The target is dephospho-CoA kinase from Actinomycetaceae.

Target sequence: MGLTGGIGAGKSAVTNVWREMGATIADGDVIAREIAGPGTEGLAHIIQRFGSEVAPDGVLNRASLASIVFHDEKALADLNEITHPLIRACALEILEAAPRDGLAVYDAAVLIEANMTHMVDAVAVVVADEQDRVARLTGMRGMDEQDARRRIANQMSDAQRREHASIIIENEGSLADLDFVARELYQMLTAGREA

Starting minibinder, 83 residues: MEFRILSRSDSEDWERAADFWEGQLESKAARFLKAKDDEEWDEVRDEILSEVVEEFEEIFPDDEDMEEFKEDLRQRVYAILAI

The two are predicted to dock like this:
Amino acid sequence: MGLTGGIGAGKSAVTNVWREMGATIADGDVIAREIAGPGTEGLAHIIQRFGSEVAPDGVLNRASLASIVFHDEKALADLNEITHPLIRACALEILEAAPRDGLAVYDAAVLIEANMTHMVDAVAVVVADEQDRVARLTGMRGMDEQDARRRIANQMSDAQRREHASIIIENEGSLADLDFVARELYQMLTAGREA
Amino acid sequence: MEFRILSRSDSEDWERAADFWEGQLESKAARFLKAKDDEEWDEVRDEILSEVVEEFEEIFPDDEDMEEFKEDLRQRVYAILAI
Repeated sequence: MGLTGGIGAGKSAVTNVWREMGATIADGDVIAREIAGPGTEGLAHIIQRFGSEVAPDGVLNRASLASIVFHDEKALADLNEITHPLIRACALEILEAAPRDGLAVYDAAVLIEANMTHMVDAVAVVVADEQDRVARLTGMRGMDEQDARRRIANQMSDAQRREHASIIIENEGSLADLDFVARELYQMLTAGREA
Repeated sequence: MEFRILSRSDSEDWERAADFWEGQLESKAARFLKAKDDEEWDEVRDEILSEVVEEFEEIFPDDEDMEEFKEDLRQRVYAILAI
């Protein structure tokens, strides 16, 4: 199962609860950076497709890669065809260690935006009202309100995220309510595995 | 300074957009890679996205397909930035 959500929606609160309950969680952002690191097979495949100029010192140069990918829609598809199978393989290795009666979670903030939903069997989305998201960003992270609203507006909307969701986790503003919902959902998702 | 209205269906317009951001993407990625924990990673990523989207909106001020264009842009940026 994949877990995602917009800025200030409360995804980390859900993953914290699930981790406490014994979920196995693969960190999609960490995995993505590791598969293209120096000396990796991922970087070797990128160099083979795009040329050695995208990694002149054996370290990916994102500006050089961008100048190719922004020119050519096929180049973007080719990059994804290199990186997505490697990310999926690394994630599956981690998640296969999950207990049979436990929850296995691929946690990625940009699961939908990076076009990776095909890598998971279900998509869970944490959503929250815009006012609550702004309040969390301004109160908990010290962000300016105008800045918080700007970042929300520039992300994919929760309406768009719902279109990709198999499971919707409504964060109605109370941390205790979200904790309860996350615990109930964990038990629901794991209960059928013992039969 | 050159200004013109770009279209996502024009590969020359995408090349101009890439040239415009080319030097900035490495600097933005450096900020992302320096993040110390998952919360800072999310904040830096969202800040970079906002910067990129707003900078492109100066080039595409009145595009009715702006949301679809933003979606293409997010995919391209995330594919590069995340790795």

All structures and binding effects described here are computed, and however reasonable they seem, none has been measured.

What does I83N, in the loop that ends the binder, do to the starting design? The swap is expected to reduce affinity. I83 rests against the target's A32, L60 and T83, and its backbone hydrogen-bonds to R62. The variant cannot be placed reliably on the target, so its contacts are unknown, though a polar amide plausibly suits this largely nonpolar patch poorly. The starting sequence remains the working design, the one on which the next trial builds.

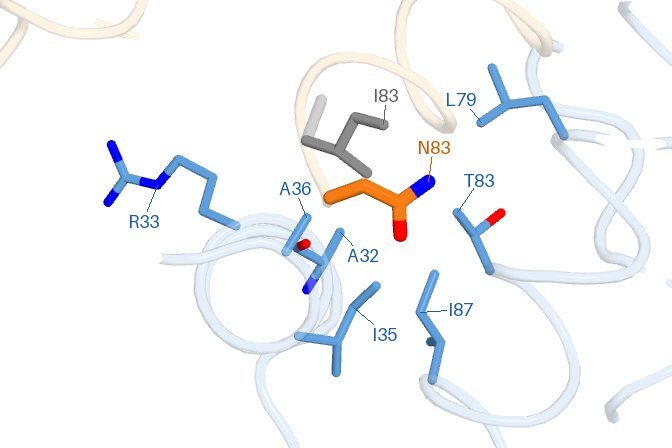
I83N overlaid on the earlier pose near target A32, A36, L79 and T83, with the old side chain gray, the new one orange and target residues blue. Only one of the repeated predictions is pictured each time, with dashes for its possible hydrogen bonds; some don't hold up in repeat predictions, and the text doesn't count them.

How does the binder fare with F3L in its first helix and D46S in its third? Together they are expected to enhance affinity. D46 only grazes the target's I7, R151 and Q155, whereas S46 lies against R151 and hydrogen-bonds to it. Position 3 goes from no lasting contact to brushing target E73. A small hydroxyl may fit beside the arginine better than a carboxylate does, but the trial does not separate the swaps. Both enter the working design.

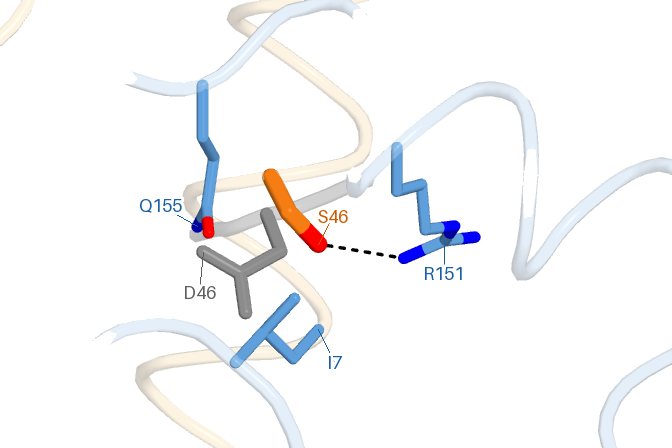
D46S with the target's I7, R151 and Q155.

Does S50T, one turn further along the third helix, make a difference? Predicted affinity stays about the same. S50 touches the target's R150 and N154 and hydrogen-bonds to the latter, while the branched threonine keeps only the R150 contact. Binder E54 also loses its hydrogen bond to N154, but V77 and I80 gain contact with target F70, perhaps in compensation. The working design keeps serine.

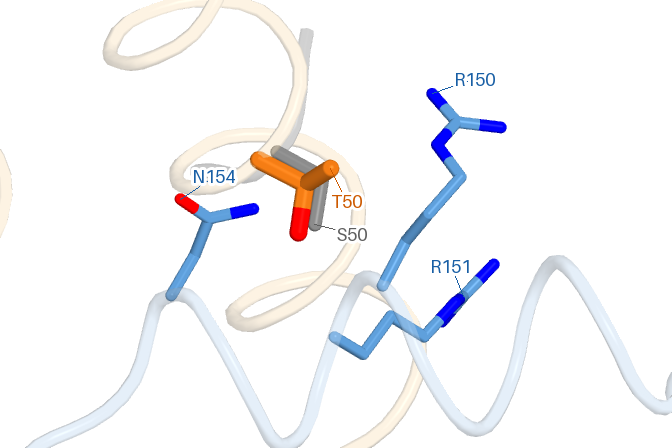
S50T beside target R150, R151 and N154.

What comes of L33D, which puts a charge in the binder's second helix? This swap is expected to enhance affinity. The leucine makes only glancing contact with the target's R33 and R62, whereas the aspartate forms a salt bridge with R62. An acid probably makes better use of this positively charged neighborhood than a hydrocarbon can. D33 is carried forward.

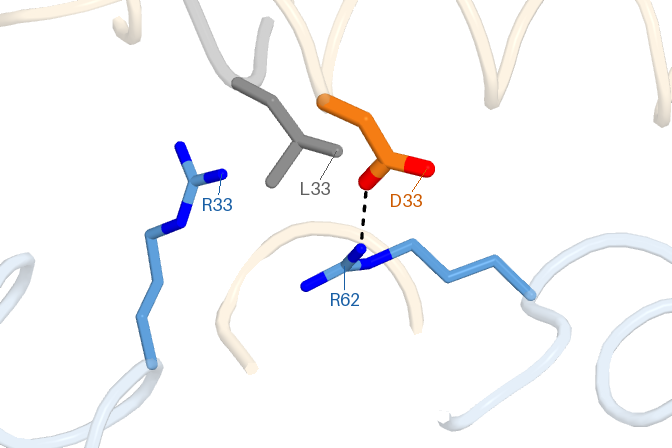
L33D near the target arginines R33 and R62.

What if D33S is combined with E47K in the third helix? A reduction in affinity is expected. Serine gives up the salt bridge to target R62 and scarcely reaches that residue. Binder E47 pairs with target R151, and although K47 finds a new partner in target D147, it also brings a positive charge up against R151. Both swaps remove an acid from beside an arginine, so either could be responsible, and neither is kept.

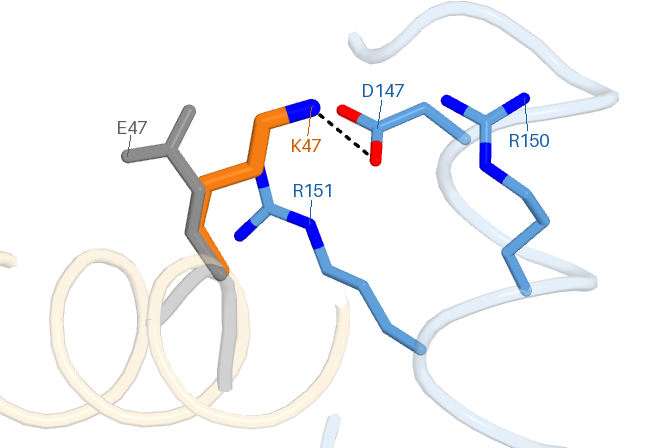
E47K among target D147, R150 and R151.

How do two tyrosines, V53Y in the third helix and I83Y at the chain's end, affect the design? They are expected to leave affinity roughly unchanged. Y53 leans on target N154 as valine does. Y83 retains the target's A32, L60 and T83, adds A36 and L79, and hydrogen-bonds to T83, but the backbone bond to R62 disappears. So does the salt bridge from binder E47 to target R151, and the gains and losses may cancel. The working design stays as it is.

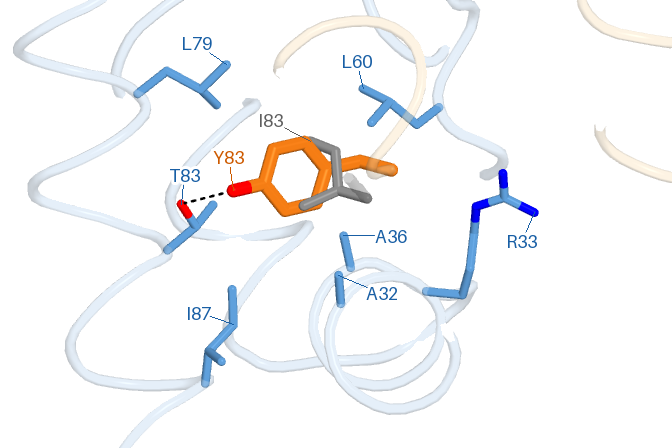
I83Y with target A32, A36, L60, L79 and T83.

What happens when E43A shortens a side chain in the third helix? Little change in affinity is expected. Alanine loses the glutamate's salt bridge to target R141 while preserving the backbone hydrogen bond to target R151, which needs no particular side chain. This salt bridge appears to add little, possibly because pairing the charges hardly repays the cost of taking them out of water. E43 is retained.

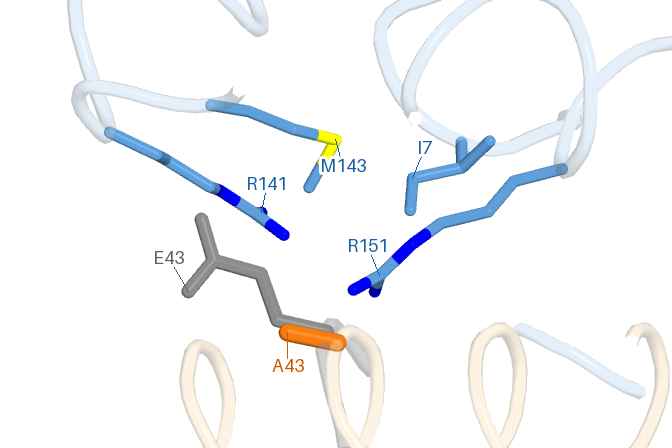
E43A alongside target I7, R141, M143 and R151.

Where do R76A in the fourth helix and I83L take the design? The pair is expected to enhance affinity. R76 lies against the target's V69 and F70 and hydrogen-bonds to the V69 backbone, whereas the small A76 meets target L76. L83 keeps the target's L60 and T83 and the backbone bond to R62, exchanging A32 for A36 and L79. Elsewhere, binder L3, R4 and W14 settle against target V69, E73 and F70, respectively. Leucine may fit the nonpolar patch better, and removing the long arginine may let neighbors approach, but the credit cannot be divided. Both swaps join the working design.

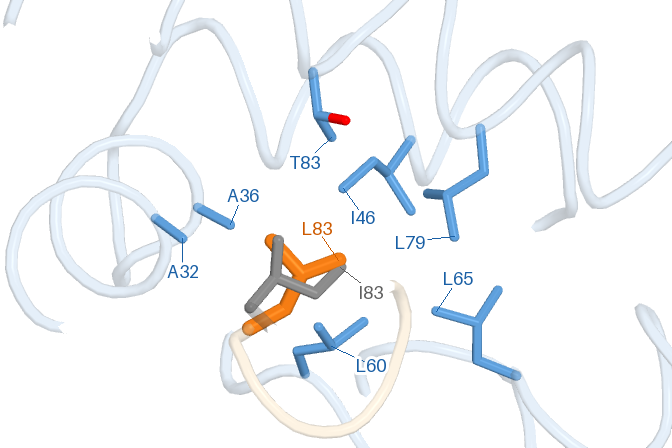
I83L amid target A32, A36, L60, L79 and T83.

Does it matter if E39D shortens an acid in the third helix by one carbon? Enhanced affinity is the expected result. Both acids hydrogen-bond to target S12, and the aspartate drops a contact with target R141. Binder M1 gains target V69 as L3 loses it, W41 shifts from target R33 to D27, and L83 loses its backbone bond to target R62. A shorter side chain may be easier to hold in place, but the contacts offer no clear explanation. D39 is adopted.

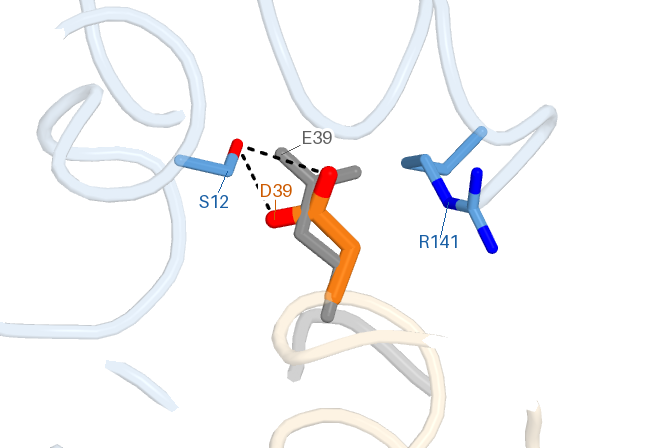
E39D with the target's S12 and R141.

What is the effect of two serines, E15S in the second helix and D38S in the third? They are expected to reduce affinity. Position 15 has no lasting target contact with either side chain. D38 forms a salt bridge with target K11 while sitting close to the target acids D27, D29 and D107. Serine removes that likely repulsion but also the bridge, and only skims K11, D27 and D107. The contacts point toward position 38, though this trial alone cannot establish that. Both swaps are set aside.

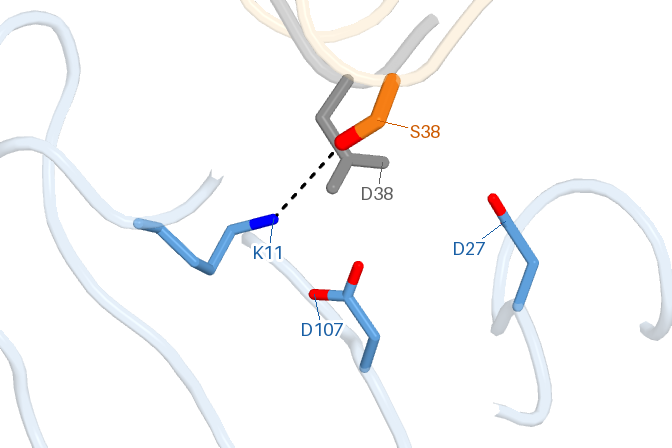
D38S near target K11, D27 and D107.

How about M1H at the binder's start, together with W41R in the third helix? Affinity is expected to fall. M1 nestles against the target's V69 and L76 and shares a backbone hydrogen bond with E73, whereas histidine merely brushes E73. W41 covers the target's D27, D29 and V30; arginine forms salt bridges with both acids but loses V30. Lost nonpolar contact at either site may outweigh the new charge pairs. The working design keeps M1 and W41.

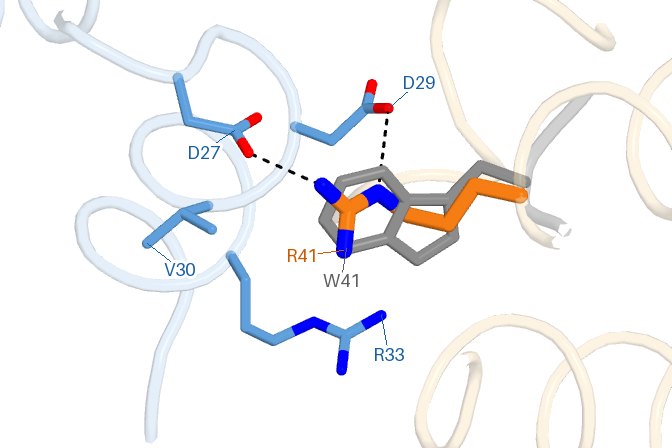
W41R facing target D27, D29, V30 and R33.

What does D38S do on its own? It is expected to reduce affinity. The salt bridge to target K11 again disappears, leaving faint contact with K11 and S12, and binder M1, W21 and L25 lose interactions with the target's V69 or A66. The swap is therefore unfavorable even without E15S, which suggests that the lysine pairing is worth more than relief from the nearby acids. D38 stays.

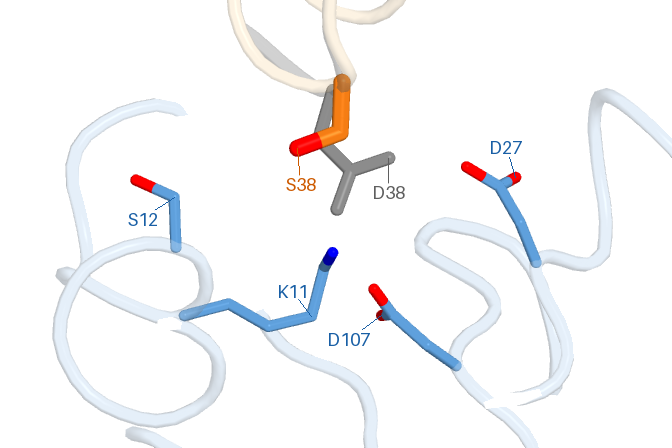
D38S with target K11, S12, D27 and D107.

What follows from E40P and L49I, both in the third helix? Reduced affinity is expected here. P40 makes fuller contact with target R141 than the glutamate does, but I49 all but loses the leucine's contact with target N154. Proline lacks a backbone amide hydrogen, and isoleucine branches close to the backbone, so either might disturb the helix. Binder W21 and E22 also lose hydrogen bonds to target A66 and S67. Neither swap is carried forward.

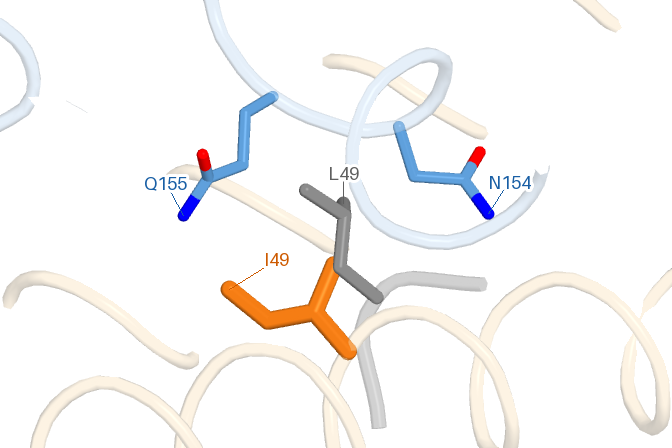
L49I beside target N154 and Q155.

How does the design respond to F32L in the second helix? This swap is expected to reduce affinity sharply. F32 only lightly touches the target's D29, R33 and R62, and leucine makes no consistent contact, so direct interactions do not explain the size of the effect. The ring may instead support the binder's own shape, since M1, W21 and E26 lose interactions with target V69, A66 and A63. The working design retains F32.

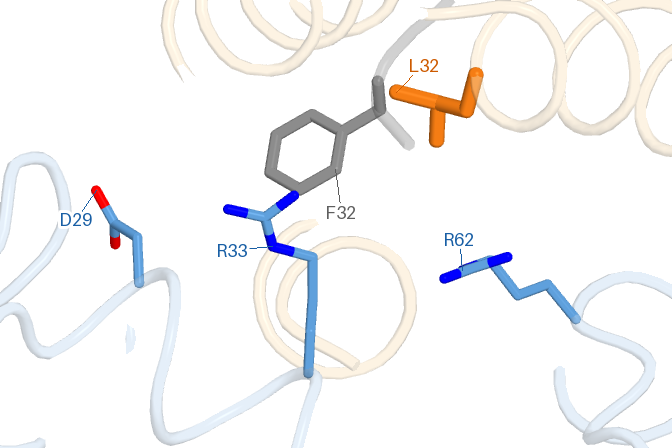
F32L near target D29, R33 and R62.

What about W14L in the second helix with F56W in the third? A large reduction in affinity is expected. W14 and F56 both press against target F70. Afterward, L14 just grazes target H71, W56 has no stable contact, and binder A18 loses F70 too. Dismantling the nonpolar cluster around that ring is the likely cause, though the share of each swap is unknown. Both are discarded.

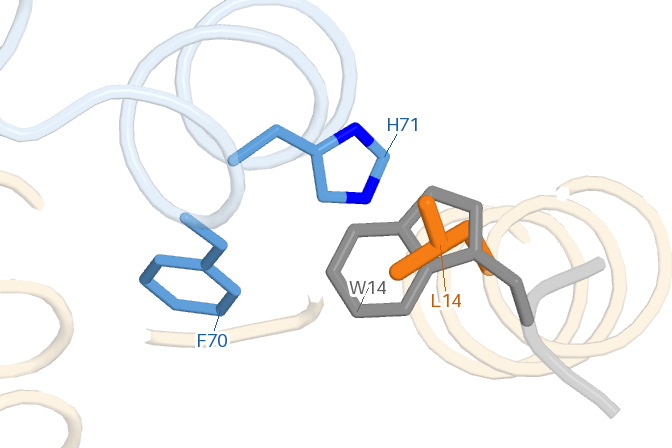
W14L with the target's F70 and H71.

The best design overall is the working design reached with E39D. It carries F3L, L33D, E39D, D46S, R76A and I83L, which together are expected to enhance affinity greatly over the start, and its interface is modelled with confidence.

Final sequence: MELRILSRSDSEDWERAADFWEGQLESKAARFDKAKDDDEWDEVRSEILSEVVEEFEEIFPDDEDMEEFKEDLRQAVYAILAL

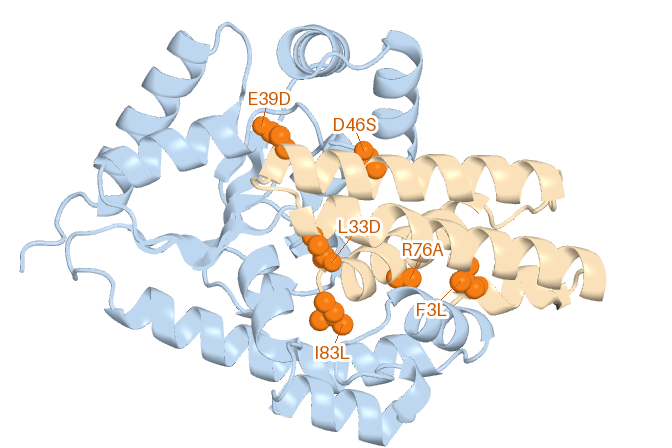
The final complex, with the target pale blue, the binder pale orange and the side chains that differ from the start as orange spheres.

For this target, the predictions favor nonpolar contact in two areas. Binder L3, W14, A18, W21 and F56 surround target F70, while M1, L25 and I80 cover the neighboring A66, V69 and L76. At the binder's tail, L83 fills the patch formed by target A32, A36, L60, L79 and T83. A sizeable hydrophobic side chain seems to suit that position, with leucine favored in combination with a small alanine at binder position 76.

The predictions also favor acids at binder positions 33, 38 and 47, opposite the target's R62, K11 and R151, although the case for 47 rests on a paired swap. A short aspartate suits position 39 beside target S12, and serine at 46, introduced along with L3, supplies a hydrogen bond to target R151. Binder positions 43 and 50 tolerate alanine and threonine, respectively.

The changes the predictions most disfavor are replacing binder F32 with leucine and altering W14 and F56 together. They also argue against asparagine at 83, serine at 38, E40P with L49I, and giving up M1 and W41 together, even when new salt bridges result.